# Nanobody substitutions against a bacterial YcfA family protein

The target is a bacterial YcfA family protein.

Target sequence: MSKWTATKAKYVLAALLQIGWNIKRQSGSHRILSRSNWPDYVFAFHDNEEIGPRMLARIAKHTGLRPEDL

Starting nanobody, numbered sequentially along the chain: QVQLQESGGGLVQAGGSLRLSCAASGTSLSNYNVGWYRQAPGKERELVASINYKGDTYYADSVKGRFTISRDNAKNTVYLQMNSLKPEDTAVYYCAVIYRYGLRGGGVELYWGQGTQVTVSS

The two are predicted to dock like this:
């Protein structure tokens, strides 16, 4: 079982951009993220919102994020 | 602090080409992810192409093979070469600085230029 530690959304978003995701559109608190050969992913978290381990694991499945990227 | 100036827009016939420039001042672009976005009337502003701090590029499906993003560090400028233009490419094009590599704690913030109009006629 991967070890995810609760992380603020702004750090998670920065990590997603670092591994190759792009902000396709931004509307309010919603960011539609895109990456070549991946389906678009809706990142709808406020910057200071803490994202818990269960949600981080779900994000990882859709984005390829790994614990070491945080 | 970061100031962006887009240029190179205009009116062009379908099938033609334009090169957009995004010149930055107040900082070096070398550590940033930089993107070109476009906004057609009544639509949301949407990513067309980006270049990250490592030089990797991304293109929207609608422009792949026709548009090329590039960076000239000596001129602190990012370009969008647009070939085989179509009427559907008509929009205001915006340069954006998106993400500064190495900035701890949320360097994700979109700084926009003022935009440059591209109009592609049939």

All structures and all changes in binding described here are computed estimates, not measurements.

## 1. Y58H and R100A

The Y58H/R100A candidate is built from the starting design and is predicted to be the stronger binder. In CDR2, H58 keeps the tyrosine's contacts with target N22, S34 and R35 and adds a hydrogen bond to S36. In CDR3, R100 has no stable partner, whereas A100 rests against target A14 and L17 and hydrogen-bonds to Q18 through its backbone. A small side chain may let the loop approach this helix, although either substitution could supply the gain. The candidate becomes the template for further substitutions.

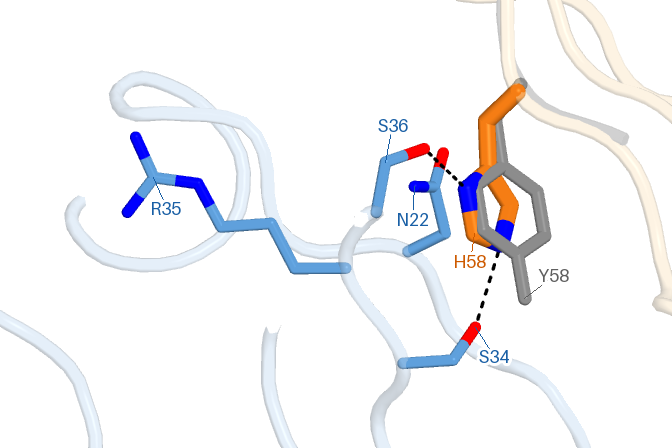
Y58H beside target N22, S34, R35 and S36, with the old side chain gray, the new one orange and target residues blue. Dashes in these pictures mark polar contacts in a single prediction; the description keeps to bonds found in a majority of the models.

## 2. Y101R, L103G and E109R

Next to the template, the Y101R/L103G/E109R candidate is predicted to bind better. R101 grazes target Y11, A14 and Q18 as the tyrosine does, and binder position 109 remains without a stable partner. G103 gives up the leucine's packing against target Y11 and L70, only brushing Y11. These contacts do not explain the gain. All three substitutions enter the template.

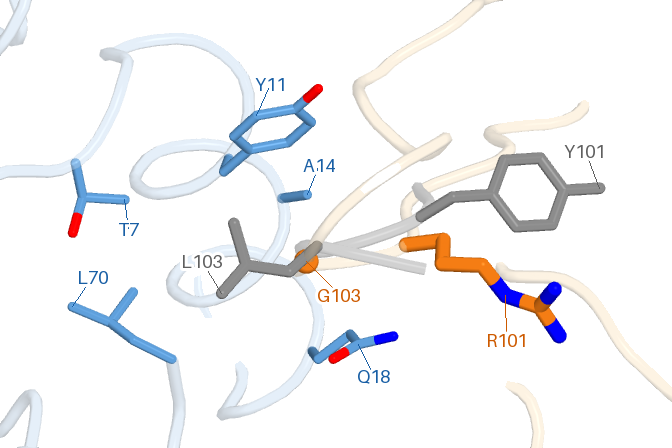
L103G and Y101R with target T7, Y11, A14, Q18 and L70.

## 3. G106I and L110M

For G106I with L110M, predicted affinity is essentially unaltered. I106 only skims target K10, and M110 skims I23 and Q26, so both side chains probably bury little surface. A hydrogen bond appears between the binder's G105 backbone and target Y11, without evident benefit. The template is unchanged.

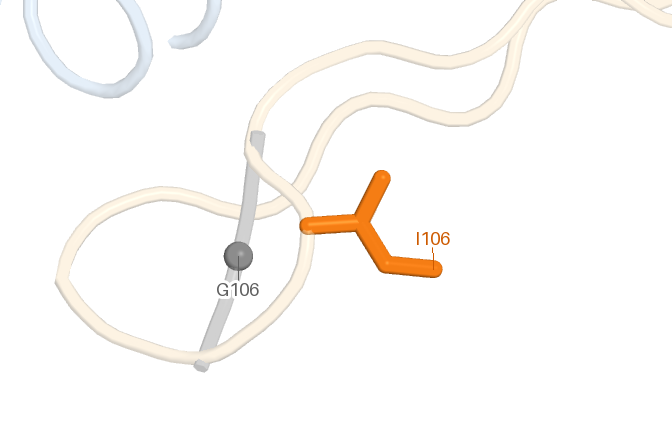
G106I, with the old binder laid onto the new pose and no target residue close enough to draw.

## 4. Y32N, G103R, G106I and L110M

Built from the template, the Y32N/G103R/G106I/L110M candidate is the stronger binder in the prediction. N32, in CDR1, has no stable target contact, while R103, I106 and M110 lightly touch target Y11, K10 and I23, respectively. The new interactions lie in CDR2: Y53 settles against target Q18 and hydrogen-bonds to its backbone, and H58 bonds to the backbone of target S36.

Because G106I and L110M are neutral as a pair, the gain probably requires Y32N, G103R or both, perhaps acting indirectly. All four are carried forward.

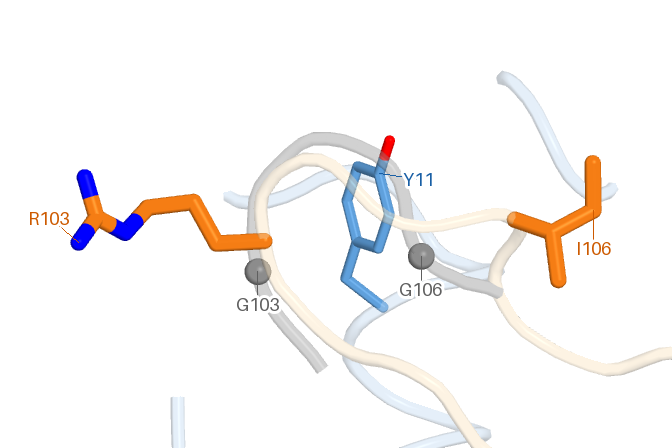
G103R and G106I with target Y11.

## 5. S50D and R104F

Compared with the template, the S50D/R104F candidate is expected to bind worse. In CDR2, S50 hydrogen-bonds to target N22, whereas D50 meets it without that bond, possibly leaving a charge poorly satisfied. F104 gains only a glancing contact with target Y11. The binder also loses Y53 packing against Q18 and the H58 bond to the S36 backbone. Neither substitution is kept.

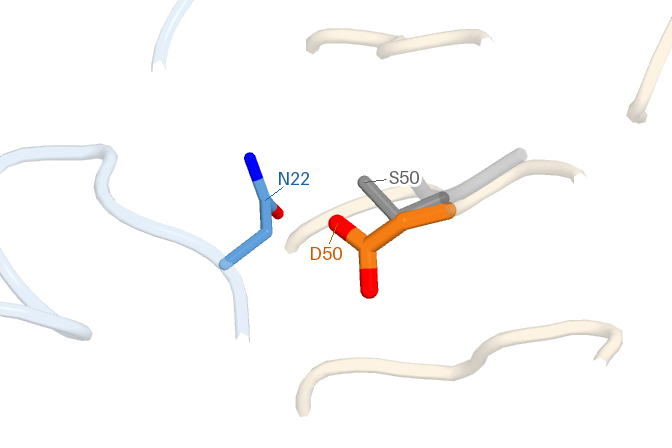
S50D with target N22.

## 6. R101F, G105T and V108Y

For R101F, G105T and V108Y together, predicted affinity is severely compromised. Y108 retains the valine's contacts with target L13, A14 and L17, reaches I23 and hydrogen-bonds to R31. However, T105 lacks the glycine's backbone bond to target Y11, and F101 only grazes Q18. The salt bridge from framework E46 to target R25 and the H58 bond to the S36 backbone also disappear, suggesting that added bulk in CDR3 disturbs the wider fit. The template stands.

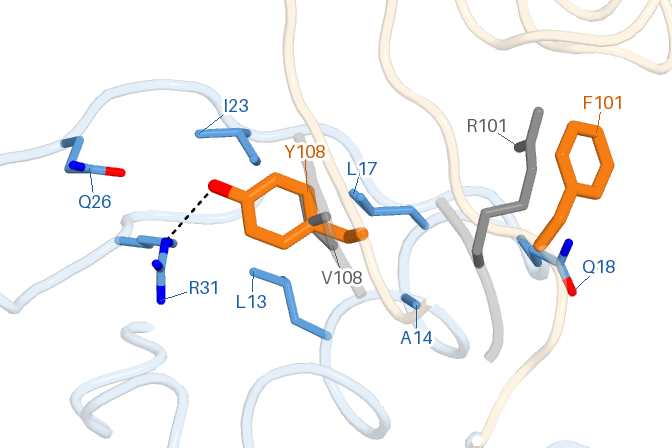
V108Y and R101F with target L13, A14, L17, Q18, I23, Q26 and R31.

## 7. G107Q and V108E

The G107Q/V108E candidate derives from the template and is modelled as the weaker binder. E108 leaves the patch formed by target L13, A14 and L17, plausibly because a carboxylate is costly to bury against nonpolar groups. Binder position 107 shifts its light contacts from target K10, Y11 and A14 to R31 and D47. New contacts from binder R101, R103 and I106 accompany losses at Y53, H58 and A100. The pair is not retained.

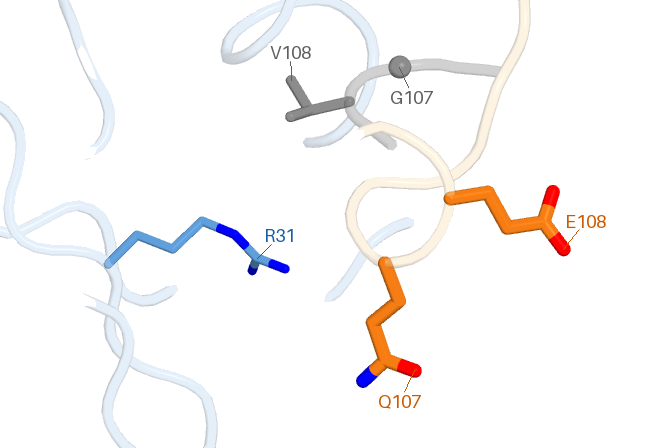
V108E and G107Q with target R31, the old binder laid onto the new pose.

## 8. Y53N, R101G, I106L and G107L

Next to the template, the Y53N/R101G/I106L/G107L candidate is predicted to bind far worse. N53 loses both the packing and the hydrogen bond at target Q18, perhaps for lack of reach. G101 and L106 have little or no target contact. L107 lies against target K10 and Y11, and framework E46 gains contact with K24, but the binder's G105 no longer bonds to Y11. The template is unchanged.

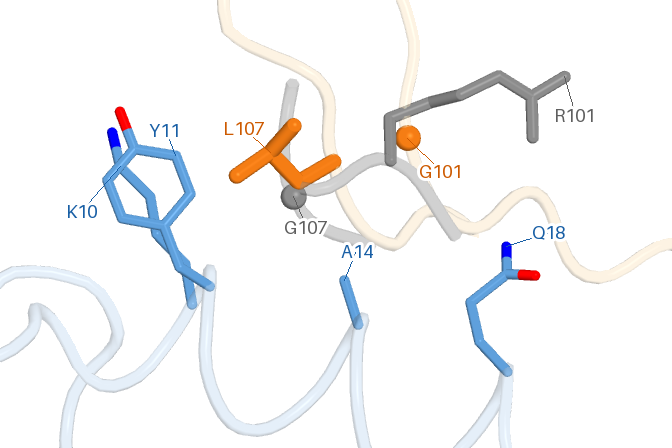
G107L and R101G with target K10, Y11, A14 and Q18.

## 9. R103S, G107A and V108I

With R103S, G107A and V108I, computed affinity is greatly reduced. I108 covers the same target residues as valine, A107 presses against target K10, and S103 brushes L70 instead of Y11. The contacts do not account for so large a loss, though the loop may have little room for even an extra methyl group. None is kept.

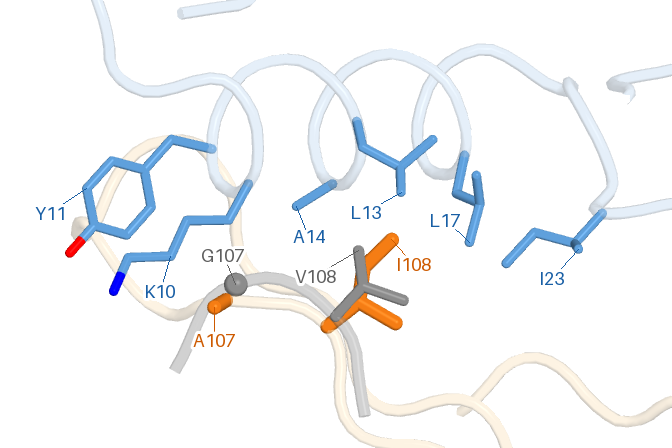
V108I and G107A with target K10, Y11, L13, A14, L17 and I23.

## 10. S50D, T57S and G107I

Made from the template, the S50D/T57S/G107I candidate is predicted to be a much weaker binder. It cannot be placed reliably on the target, so its contacts are unknown. In the template, S50 bonds to target N22, T57 skims S36 and G107 lies near K10, Y11 and A14. S50D recurs from candidate 5, but again is not isolated. The template stands.

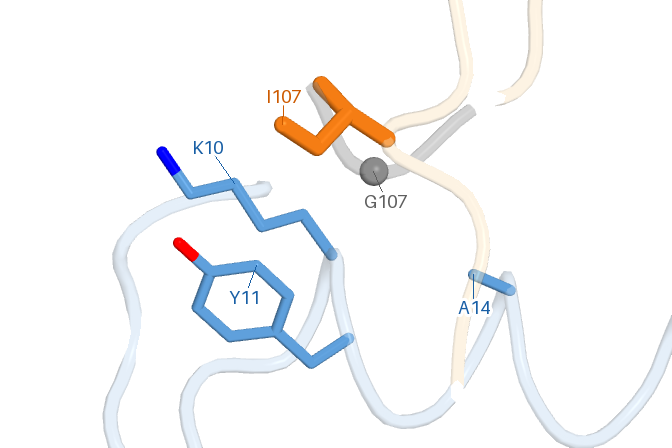
G107I with target K10, Y11 and A14.

## 11. A100F, R101L, G105Y and V108E

Relative to the template, the A100F/R101L/G105Y/V108E candidate is expected to bind far worse. F100, L101 and E108 all lack stable target contacts, and binder Y53 loses its bond to the Q18 backbone. Y105 leans on target K10 and Y11 in place of the glycine's hydrogen bond. Like the original arginine, phenylalanine at binder position 100 fails to engage the helix, which suggests a site suited to small residues. The candidate is set aside.

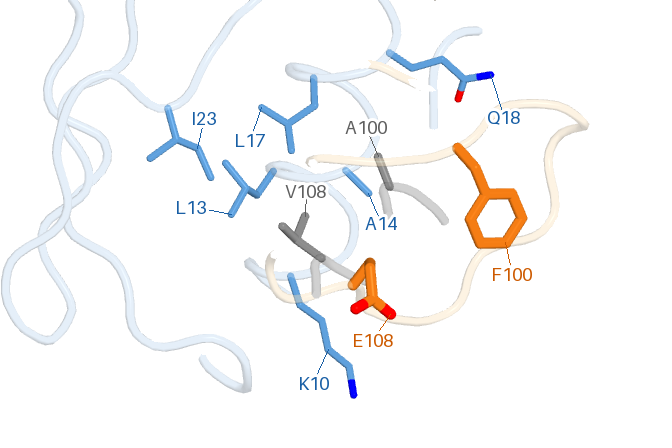
V108E and A100F with target K10, L13, A14, L17, Q18 and I23.

## 12. N33S, Y53S, K54L and G107F

For N33S, Y53S, K54L and G107F, modelled affinity is severely compromised. None of the new residues holds a stable target contact. Binder N33, K54 and G107 touch the target only lightly in the template, so the clearest loss is the hold of Y53 on target Q18, which serine is probably too small to reproduce. The template is retained.

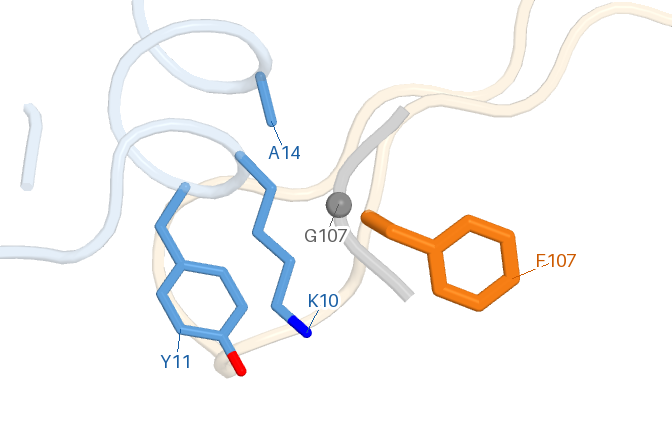
G107F with target K10, Y11 and A14.

## 13. S50L, R101K, R104K and G105L

The S50L/R101K/R104K/G105L candidate is built from the template and is by far the weaker binder in the prediction. No dependable bound arrangement emerges. Leucine lacks the hydroxyl with which S50 can bond to target N22, and it may restrict the backbone shape that lets G105 bond to target Y11. Both explanations are inferences from the template, which stays in place.

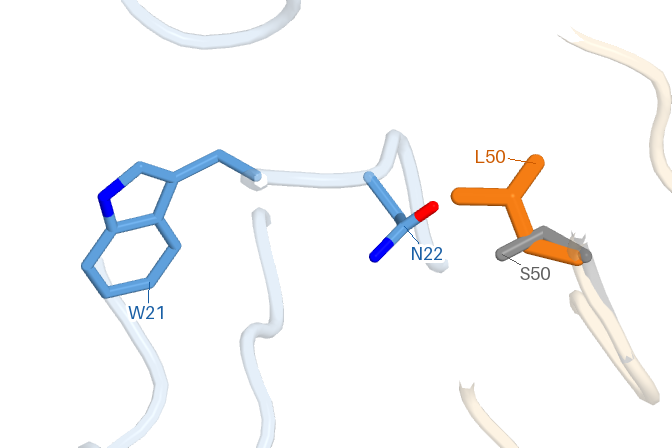
S50L with target W21 and N22, the candidate laid onto the earlier design's pose.

## 14. R101E and G107D

Next to the template, the R101E/G107D candidate is computed to bind worse. E101 remains peripheral, and D107 sits against target K10 and Y11 without forming a salt bridge to the lysine. The binder backbone gains a hydrogen bond from G102 to target Q18 but loses that from G105 to Y11. Either a shifted loop or its more negative charge could be responsible. Neither substitution is kept.

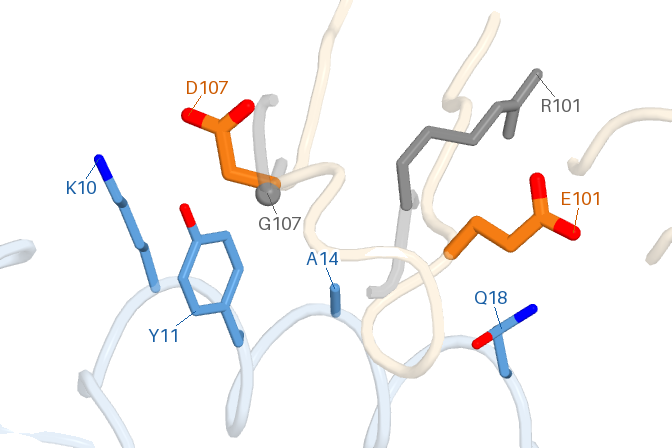
G107D and R101E with target K10, Y11, A14 and Q18.

## 15. H58W, R101Y and V108M

With H58W, R101Y and V108M, predicted affinity falls sharply. W58 still contacts target N22 and S34 but loses R35 and the hydrogen bonds to S34 and S36, suggesting that the larger ring fits this polar site poorly. M108 keeps target L13 and A14 but loses L17, while Y101 makes the same faint contacts as arginine. The template is unchanged.

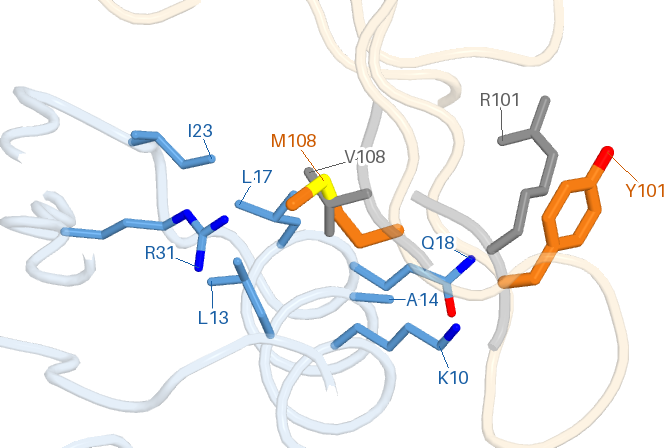
V108M and R101Y with target K10, L13, A14, L17, Q18, I23 and R31.

## 16. S50T, T57S, H58Y and R101T

Derived from the template, the S50T/T57S/H58Y/R101T candidate is predicted to be the weaker binder. T50 preserves the bond to target N22, and S57 and T101 make little or no contact. Y58 touches target S36 but lacks the histidine's hydrogen bonds to it, and binder Y53 loses its packing against Q18. Together with candidates 1 and 15, this suggests that bonding to S36 is useful. The candidate is not adopted.

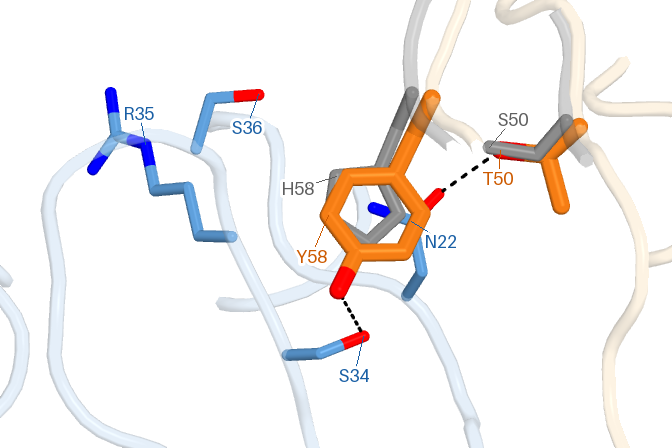
H58Y and S50T with target N22, S34, R35 and S36.

## 17. Y53M, R101K and G107L

Compared with the template, the Y53M/R101K/G107L candidate is expected to bind far worse. M53, with neither ring nor hydroxyl, loses the tyrosine's interactions with target Q18. K101 keeps a positive charge but only skims Q18. L107 has no stable partner, and the bond from binder G105 to target Y11 is lost. The template stands.

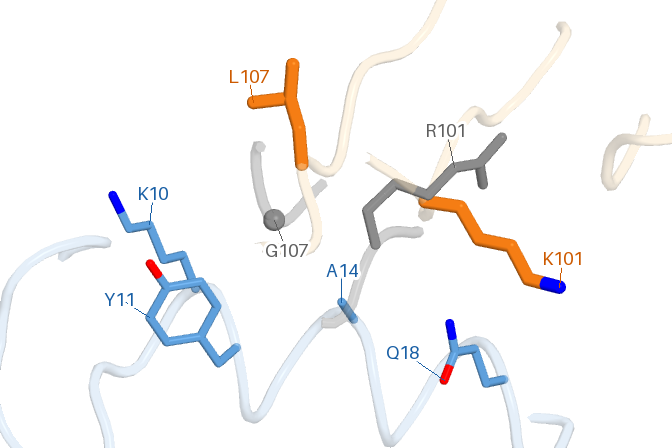
R101K and G107L with target K10, Y11, A14 and Q18.

## 18. Y53L, T57S, G102R and G107Q

For Y53L, T57S, G102R and G107Q, computed affinity is severely compromised. L53 disengages from target Q18, and S57 loses a faint contact with S36. R102 now lies against target Q18 and Q107 against K10 and Y11, but binder G105 again loses its bond to Y11. Side-chain packing at former glycines apparently fails to offset these losses. None is carried forward.

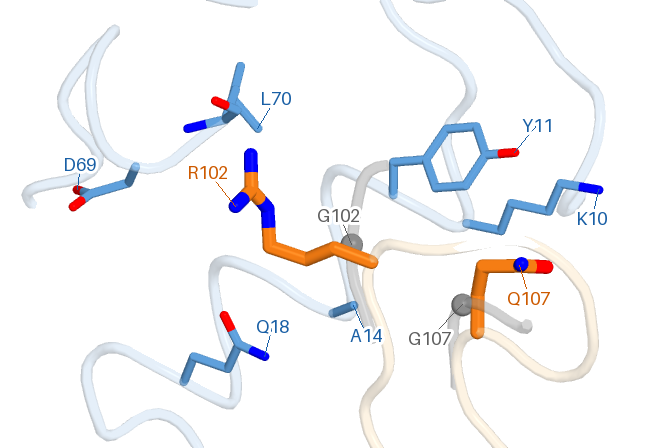
G102R and G107Q with target K10, Y11, A14, Q18, D69 and L70.

## 19. R101L and G107F

The R101L/G107F candidate is built from the template and is modelled as a much weaker binder. L101 loses the arginine's light contacts, while F107 rests on target K10. Binder Y53 gains a hydrogen bond to target Q18, but A100 loses its packing against A14 and G105 its bond to Y11, consistent with CDR3 sitting less well on the helix. The template is retained.

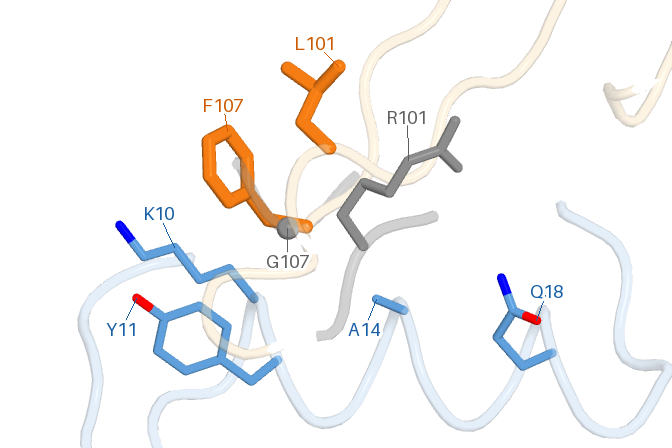
G107F and R101L with target K10, Y11, A14 and Q18.

## Final design and target preferences

Candidate 4 is the best design overall and is predicted to bind far better than the starting nanobody. It carries Y32N, Y58H, R100A, Y101R, L103R, G106I, E109R and L110M.

Final sequence: QVQLQESGGGLVQAGGSLRLSCAASGTSLSNNNVGWYRQAPGKERELVASINYKGDTHYADSVKGRFTISRDNAKNTVYLQMNSLKPEDTAVYYCAVIYARGRRGIGVRMYWGQGTQVTVSS

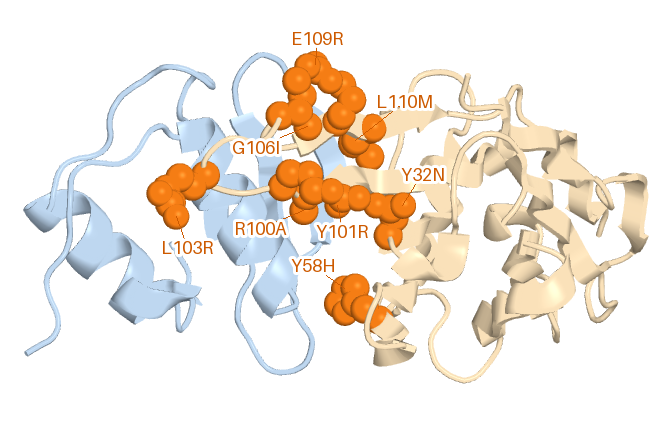
The final complex, with the target pale blue, the binder pale orange and side chains that differ from the start as orange spheres.

On the target helix, the predictions favor compact nonpolar CDR3 residues: A100 against A14 and L17, and V108 against L13, A14 and L17. The backbones of A100 and G105 add hydrogen bonds to target Q18 and Y11, respectively. In CDR2, they favor hydrogen-bonding side chains of matching size: S50 for target N22, Y53 for Q18, and H58 for S34 and S36. Framework Y37, E44, E46 and L47 hold the target strand spanning N22 to S27 through bonds to its backbone and salt bridges to R25, although no candidate varies them.

The predictions disfavor every candidate that replaces binder G105 or G107, even when contacts are added, and every candidate that replaces S50, Y53 or V108, even conservatively. Candidates that give up R101 also fare worse, despite its faint contacts, and larger side chains at binder positions 58 and 100 appear unfavorable. Because substitutions always arrive in groups, each of these preferences is an inference from the pattern across candidates.